# Seminar notes: a two-helix minibinder against CG14806

Our target is the APOPT family protein CG14806, mitochondrial, from Calyptratae.

Target sequence: MFLMRNGTFRSKNLLRLYSIKEAQKVESYNEKPNPELIKQDYIGPPDKDSNIRPYVRCIPDNETPLAQILRLKRIEVETWNQNFWSKHNKRFYEEKEDFMKLHHQAGSTDISADEMSVFYKHFLDKNRKLHALYNLSCVPVFDD

Starting binder, our first baseline: DEEEEEWKKQKKKQFEEMVFMVTAVVNRLLKERGDGDDDPEELLEEIAYVILFFFFMFFFQYLN

Co-folded model of the target and the binder:
Amino acid sequence: MFLMRNGTFRSKNLLRLYSIKEAQKVESYNEKPNPELIKQDYIGPPDKDSNIRPYVRCIPDNETPLAQILRLKRIEVETWNQNFWSKHNKRFYEEKEDFMKLHHQAGSTDISADEMSVFYKHFLDKNRKLHALYNLSCVPVFDD
Amino acid sequence: DEEEEEWKKQKKKQFEEMVFMVTAVVNRLLKERGDGDDDPEELLEEIAYVILFFFFMFFFQYLN
């Protein structure tokens, strides 16, 4: 099933991408559906913490053992990504807010892009190993 | 309708925020490099790292 989204189709089939958009297989939801009762996959609004739209994956009636393994693995990866970015985004904005409060104590209400760049660069440098581990974790998960 | 317009405004705001952060960091990298080594491959790697991080932070919703 990886071939359905393979890059070989993507670059050559721009017109098919328009058709796929119109014939969308995944429905949006506002209230999470029961995965045992739906007949197709659903996608929700972006999670406010992770900024990742959650899927609710249907369970096919005559699912082969291989298809079940792939479905469960996809759910596992999706949950892992949701948790990682929820925690990491919260840390980023909490530290950004703390940085801004310290500069507000100096009597300035506006913080320049140059001043903010100190925080952004420090955060990126401090978390370089974590970000590298995240990228490596995505590769081994796909190799599993 | 109003929900679609609000969603578009939110996405534009998120994109502008990302552009602001990326631009701020890249300008700082260029400023610091002017005082140091002239290795363009290291600079490009740093810029790619900055772009990749903020892209994941703001735009994972577009990968679904």

Every structure I describe is computed, and every effect I report rests on how a structure prediction model scores the interface; nothing here has been measured.

## 1. M21L/L52M/F59M/N64R

The first design makes four changes to the starting binder: M21L in helix 1, L52M and F59M in helix 2, and N64R at the tail. Scoring of M21L/L52M/F59M/N64R against the target places it level with the baseline, as a prediction, so the starting binder stays the baseline.

M21 packs against the target's F92 and Y120, and L21 keeps only Y120. Position 52 sits at the rim near N135 either way, and 59 has no steady contact. At the tail, N64 hydrogen-bonds to the backbone of R53 and packs on Y55. R64 gives up both and hovers near K21, I43 and Y55, perhaps because its positive charge is unwelcome beside K21 and R53. Contacts are lost, yet the prediction holds, and the contacts don't tell us why.

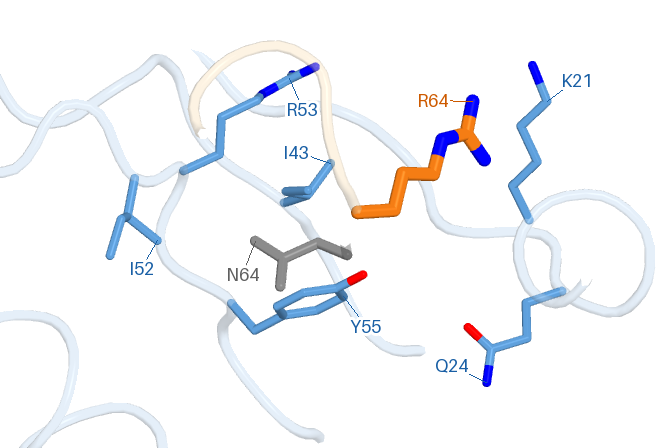
Close-up of N64R, with the old side chain in gray, the new one in orange and target residues, including K21, R53 and Y55, in blue. Only one of the repeated predictions is pictured each time, with dashes for its possible hydrogen bonds; the text follows the consensus of the predictions, so the two can differ.

## 2. N64Q

Here is a single change at the same tail residue: N64Q. Binding verdict, N64Q in the binder: improved, by prediction. It becomes the new baseline.

Q64 keeps the hydrogen bond to the backbone of the target's R53. Its packing moves from Y55 to I43 and R53. Glutamine has the same amide group as asparagine on a longer chain, so my inference is that it holds the polar contact while covering more of its neighbors.

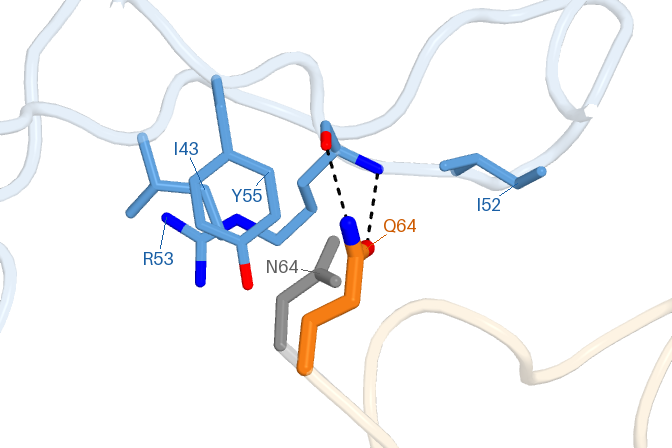
Close-up of N64Q, with the target's I43, I52, R53 and Y55.

## 3. E32P

Now to helix 1, near its end, with E32P. Affinity of the binder for the target following E32P, with the baseline as reference, is predicted to decrease. The baseline stays put.

E32 packs on the target's K121 and forms a salt bridge with it. P32 has no steady contact with the target at all. Nearby, V25 also lets go of L124. The likely reason is charge: proline has none to offer the lysine.

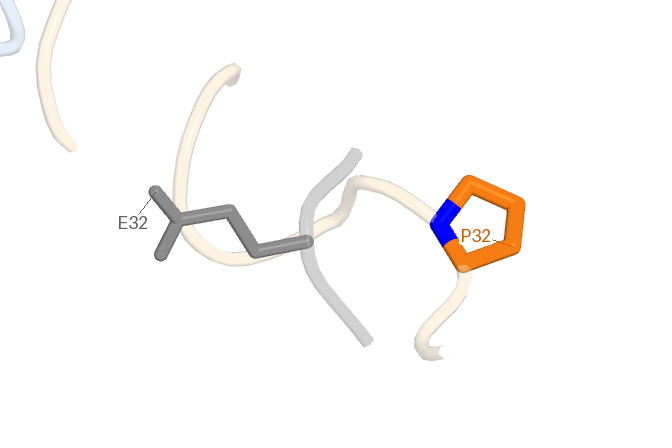
Close-up of E32P, the old binder laid onto the new pose, with no target residue close enough to be drawn.

## 4. A24Y/V50Y

This design puts a tyrosine on each helix: A24Y on the first, V50Y on the second. Checked A24Y/V50Y in silico; it looks like a binder downgrade, and a large one. We keep the baseline.

In the baseline, A24 nestles against the target's A113, S117 and Y120, while V50 packs on L124. With both tyrosines in place, the model can't settle on a binding pose it trusts, so there are no new contacts to read. Both original residues are small and close to the target, so I suspect the added bulk doesn't fit. We can't say which tyrosine does more harm.

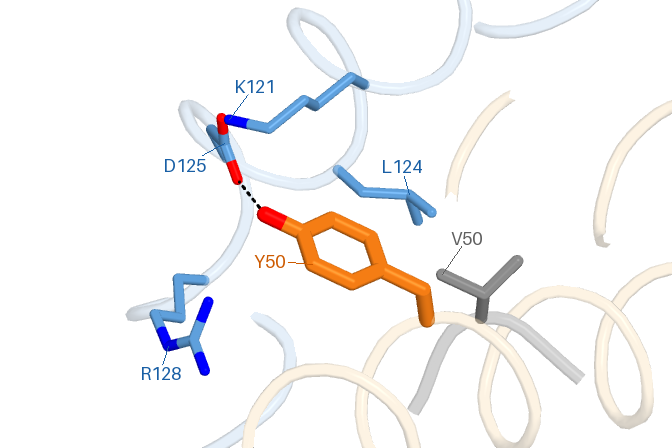
Close-up of V50Y, with the target's K121, L124, D125 and R128.

## 5. E46Y/F53I

Two changes in helix 2 this time: E46Y and F53I. Scoring of E46Y/F53I against the target places it above the baseline, as a prediction, and it takes over as the baseline.

E46 has a salt bridge with the target's R128. Y46 swaps that for packing on K121, D125 and R128, plus a hydrogen bond to D125. F53 touches W85, H88, F123, L124 and H131; I53 keeps only L124 and H131. Meanwhile the binder's M57 picks up W85 and H88, and its backbone hydrogen-bonds to N89. F54 loses F92 and Y120. Perhaps the smaller isoleucine leaves room for M57, but the two changes came together, so neither gets the credit.

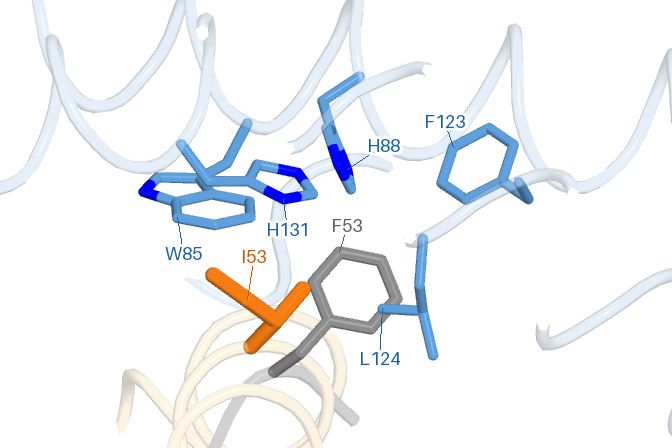
Close-up of F53I, with the target's W85, H88, F123, L124 and H131.

## 6. K8P/V25A/K31Q/V50L

Four changes: K8P, V25A and K31Q in helix 1, and V50L in helix 2. Binding verdict, K8P/V25A/K31Q/V50L in the binder: worsened, by a wide predicted margin. The baseline is unchanged.

V25 packs on the target's Y120 and L124, but A25 reaches only K121. K31 has a salt bridge with D114, and Q31 merely sits nearby. L50 has a looser hold on L124 than V50 does. Position 8 has no steady contact before or after. The whole pose shifts, bringing the binder's W7 onto P46 and R53 while I53 loses L124. One plausible factor is that neutral glutamine can't answer D114's charge, though four changes at once leave the blame shared.

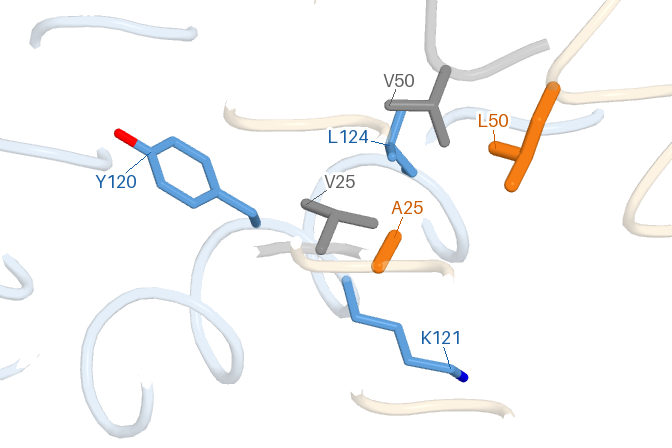
Close-up of V25A and V50L, with the target's Y120, K121 and L124.

## 7. Q14L

A single change in helix 1: Q14L. Affinity of the binder for the target following Q14L, with the baseline as reference, is maintained, according to the prediction. The baseline carries on.

Q14 has only a light touch on the target's N51, and L14 has no steady contact. M57 also stops packing on N89, though its other contacts remain. With so little resting on Q14 here, it makes sense that losing its polar group costs little.

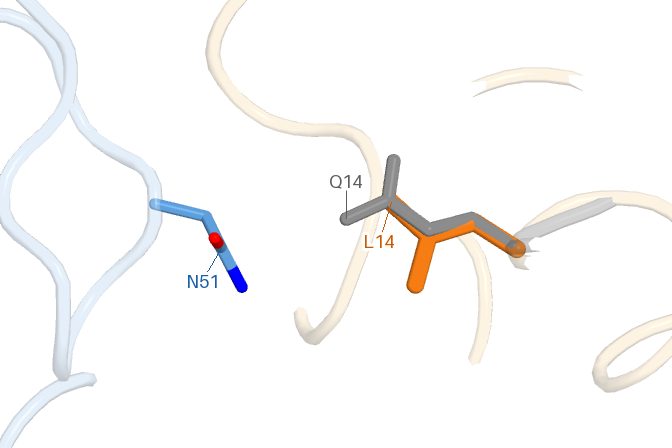
Close-up of Q14L, with the target's N51.

## 8. M57T/Q64T

Two threonines now: M57T in helix 2 and Q64T at the tail. Checked M57T/Q64T in silico; it looks like a binder downgrade, again a large one. The baseline stands.

M57 packs among the target's W85, H88, N89 and F92, and its backbone hydrogen-bonds to N51 and N89. T57 keeps just a faint contact with W85. At the tail, Q64's hydrogen bond to the backbone of R53 goes, and T64 is left with only loose contacts. Threonine is probably too short to fill methionine's place among those aromatics, but this pair doesn't separate 57 from 64.

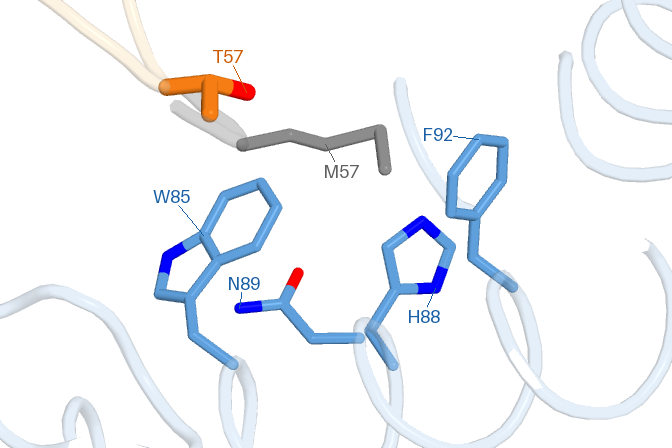
Close-up of M57T, with the target's W85, H88, N89 and F92.

## 9. L52E

Back to position 52 in helix 2, with L52E. Scoring of L52E against the target places it level with the baseline, as a prediction. Nothing is carried forward.

Both L52 and E52 sit at the margin, lightly touching the target's N135. Elsewhere there is a small reshuffle: the binder's F58 gains F92, M21 loses it, and M57 loses N89. A spot with so little contact can probably take a charged residue as easily as a greasy one.

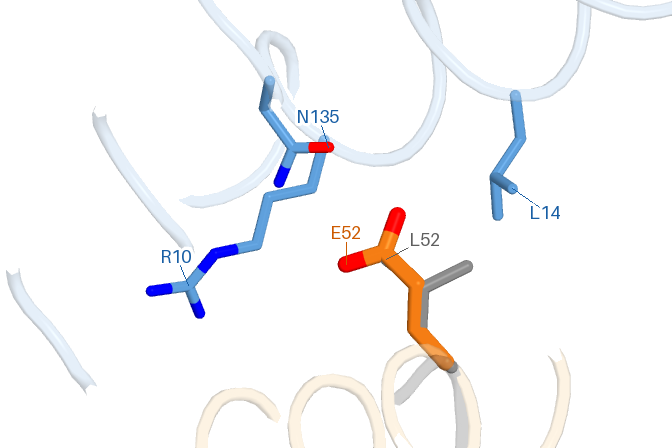
Close-up of L52E, the old binder laid onto the new pose, with the target's R10, L14 and N135.

## 10. K31R/Y46E

One change per helix: K31R in the first and Y46E in the second. Binding verdict, K31R/Y46E in the binder: steady, by prediction. The baseline keeps its place.

R31 preserves the salt bridge with the target's D114, as expected when one positive side chain replaces another. E46 gives up tyrosine's packing and its hydrogen bond to D125. It regains the salt bridge with R128, but sits near the like charge of D125. So tyrosine at 46 isn't clearly better than glutamate, although K31R could be masking a small difference.

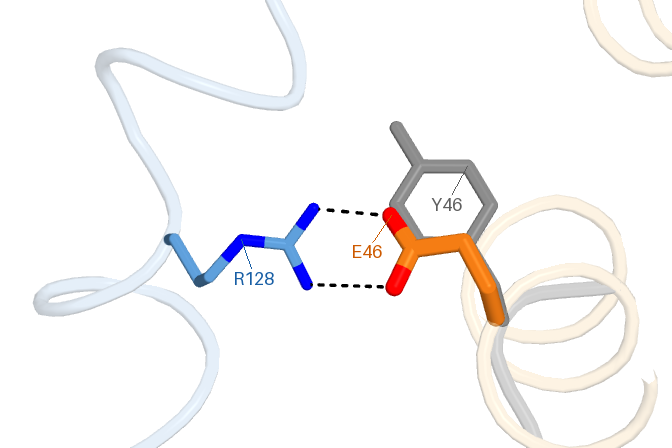
Close-up of Y46E, the old binder laid onto the new pose, with the target's R128.

## 11. E4S

This change is close to the start of helix 1: E4S. Affinity of the binder for the target following E4S, with the baseline as reference, is predicted to be maintained. The baseline remains.

Neither E4 nor S4 makes a steady contact with the target. Removing a charge that meets nothing would be expected to matter little.

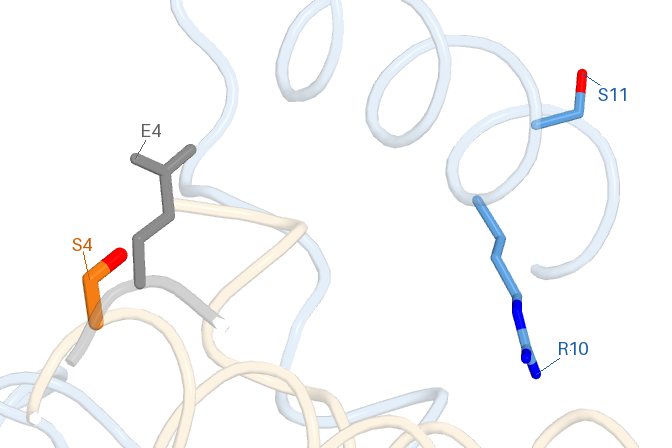
Close-up of E4S, with the target's R10 and S11.

## 12. Y49I/F54M

Two aromatics in helix 2 are replaced: Y49I and F54M. Checked Y49I/F54M in silico; it looks like a large binder downgrade. We hold on to the baseline.

Y49 is a busy residue. It hydrogen-bonds to the backbone of the target's L124 and to H131, and packs on L124, R128 and H131. F54 packs on L124. With both replaced, the model again finds no pose it trusts. Isoleucine's side chain can't hydrogen-bond, which may be part of the problem, but F54M shares the suspicion.

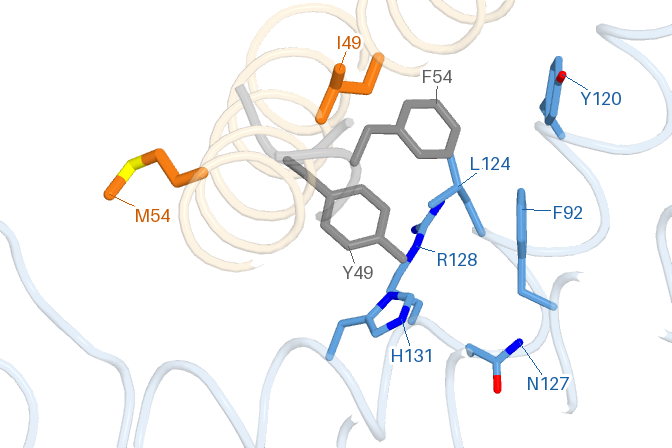
Close-up of Y49I and F54M, with the target's F92, Y120, L124, N127, R128 and H131.

## 13. I53N

A single change at a position we've met: I53N in helix 2. Scoring of I53N against the target places it below the baseline, as a prediction. The baseline keeps its isoleucine.

N53 still packs on the target's L124 and H131, and even adds hydrogen bonds to H88 and H131. Around it, though, F56 loses Y134, Q64 loses I43, and M57's backbone loses its hydrogen bond to N89. More hydrogen bonds at one position don't guarantee a better design. My inference is that a polar amide suits greasy L124 less well than isoleucine does.

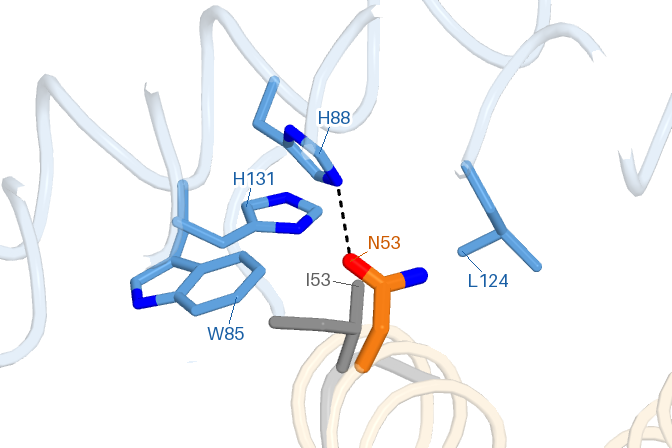
Close-up of I53N, with the target's W85, H88, L124 and H131.

## 14. M57S

Position 57 again, this time alone: M57S. Binding verdict, M57S in the binder: worsened, and by a large predicted margin. No change to the baseline.

S57 still packs on the target's W85, but H88, N89 and F92 are gone, as are the backbone hydrogen bonds to N51 and N89. Farther along helix 2, F60 loses W85, and Q61 loses P46 and its backbone pairing with N51. W7 and Q14 gain contacts that don't make up for it. Serine is small and polar, probably a poor stand-in for methionine in an aromatic setting.

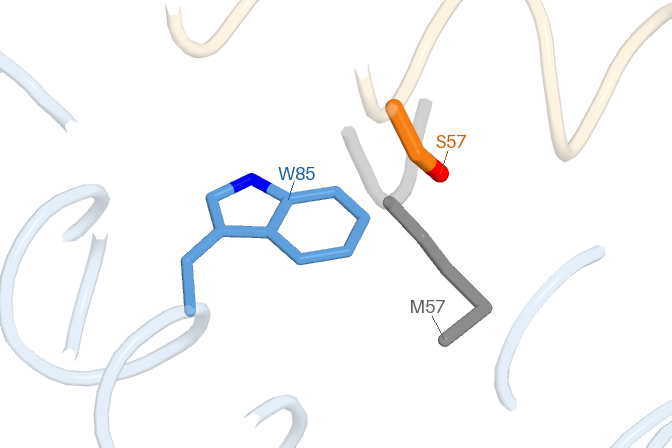
Close-up of M57S, the old binder laid onto the new pose, with the target's W85.

## 15. Q61Y/Q64H

Two changes toward the tail: Q61Y and Q64H. Affinity of the binder for the target following Q61Y/Q64H, with the baseline as reference, decreases in the prediction. The baseline survives.

Y61 keeps Q61's packing on the target's P46 and R53, adds N51, and retains the backbone pairing with N51. H64 loses the hydrogen bond to the backbone of R53 and lingers loosely near R53 and Y55. The visible loss is therefore at 64, where the ring may not replace glutamine's flexible amide, but the two changes weren't tested apart.

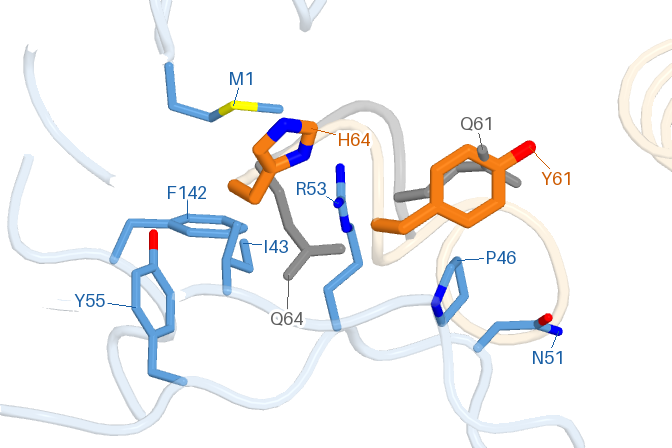
Close-up of Q61Y and Q64H, with target residues including P46, N51, R53 and Y55.

## 16. E32P/Q64L

E32P returns, now joined by Q64L. Checked E32P/Q64L in silico; it looks like a binder downgrade, and a large one. The baseline stays.

P32 again loses the packing and salt bridge with the target's K121. L64 loses the hydrogen bond to the backbone of R53 and keeps only a weak contact with Y55. The pose shifts too: R28 loses its salt bridge with D114, and W7 moves onto P45, P46 and R53. Both new residues lack the polar groups they replace, which probably hurts, though their shares can't be split.

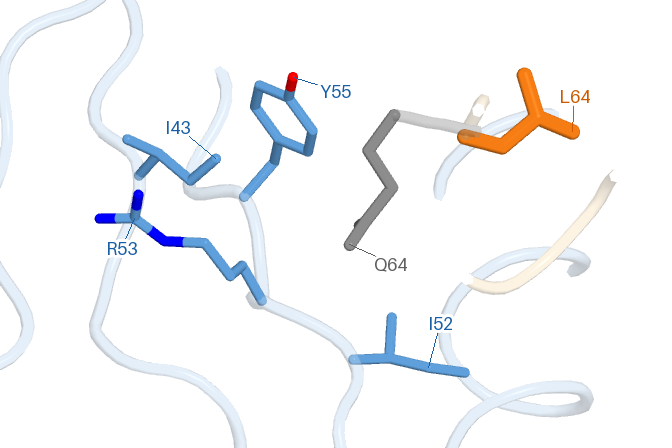
Close-up of Q64L, with the target's I43, I52, R53 and Y55.

## 17. W7T/F20Y/F56Q/Y62V

Four changes: W7T and F20Y in helix 1, F56Q and Y62V in helix 2. Scoring of W7T/F20Y/F56Q/Y62V against the target places it above the baseline, as a prediction. It becomes the new baseline.

F20 packs on the target's A113 and Y120. Y20 keeps both and adds a hydrogen bond to the backbone of A113. Q56 keeps W85, trades Y134 for a hydrogen bond to N135, and so stays engaged. Positions 7 and 62 have no steady contact before or after. The likely gain is polar groups added without giving up much packing, but the four changes share the credit.

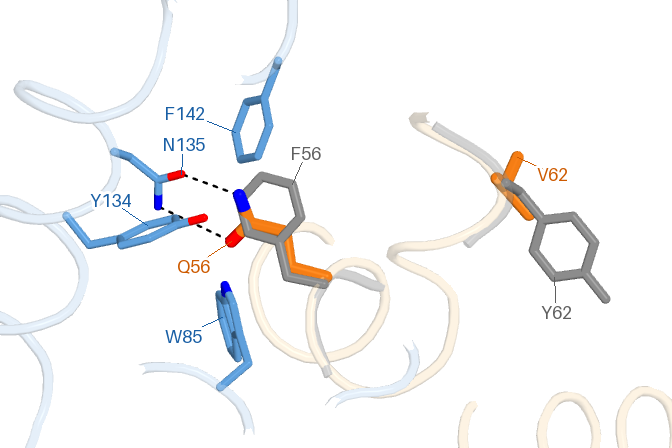
Close-up of F56Q and Y62V, with the target's W85, Y134, N135 and F142.

## 18. K31R/Y49W/F60D/Q64N

Four changes again: K31R in helix 1, Y49W and F60D in helix 2, and Q64N at the tail. Binding verdict, K31R/Y49W/F60D/Q64N in the binder: worsened, by prediction. The baseline is retained.

R31 keeps the salt bridge with the target's D114. W49 packs on H131 and A132 but loses both of Y49's hydrogen bonds and its contact with L124. D60 exchanges I52 and W85 for P46 and a salt bridge with R53. N64 now hydrogen-bonds to the target's E22 instead of the backbone of R53. One likely cost is that charged aspartate can't replace phenylalanine's greasy contact with W85, but the changes aren't separated.

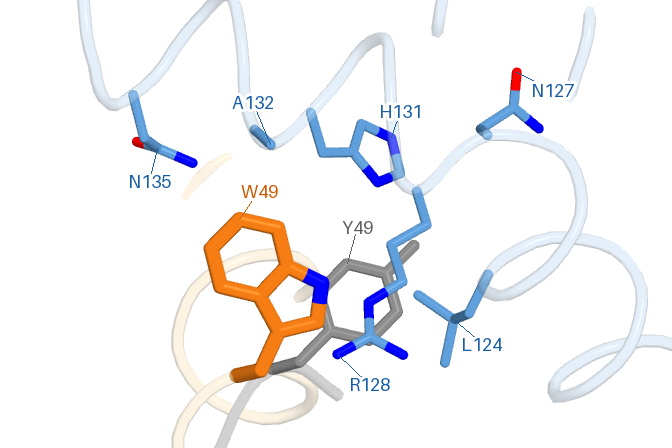
Close-up of Y49W, with target residues including L124, R128, H131 and A132.

## Where we end up

The best design overall is W7T/F20Y/F56Q/Y62V, which also carries N64Q and E46Y/F53I. It is predicted to be far better than the starting binder.

Best design: DEEEEETKKQKKKQFEEMVYMVTAVVNRLLKERGDGDDDPEELLEYIAYVILIFFQMFFFQVLQ

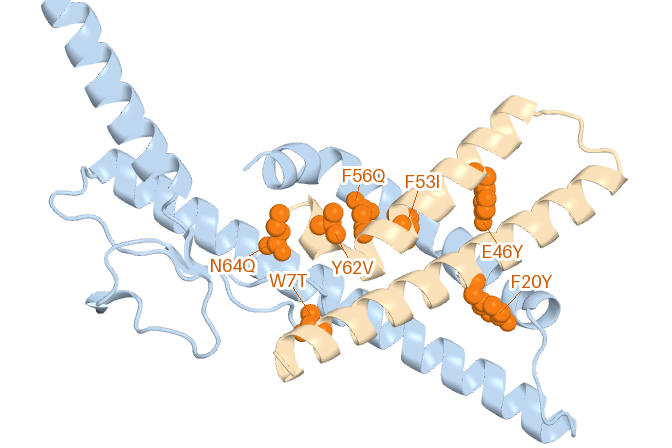
The whole complex, target in pale blue and binder in pale orange, with side chains that differ from the start shown as orange spheres.

## What this target wants from a binder

The predictions favor a long, greasy side chain at 57, facing W85, H88, N89 and F92. Methionine does the job; serine alone is costly, and threonine fails in company. At 53, they favor isoleucine over asparagine, against L124 and H131.

At 64, they favor glutamine over asparagine, reaching the backbone of R53. Threonine, histidine and leucine all lose that bond in weaker designs, though never as the only change. At 49, tyrosine both packs and hydrogen-bonds; isoleucine and tryptophan appear only in weaker combinations.

On helix 1, keep a negative charge at 32 for K121 and avoid proline there. A positive charge at 31 suits D114, and lysine and arginine both keep that salt bridge. Small residues at 24 and 50 look prudent, since the tyrosine pair loses the pose. Tyrosine at 20 and glutamine at 56 are promising, but they arrived together.

Positions 4, 14 and 52 look forgiving, and 46 seems to accept tyrosine or glutamate. The broad lesson is to keep the greasy center filled, match charges around it, and add polar groups where packing survives. Whether any of these designs binds is still a question for the bench.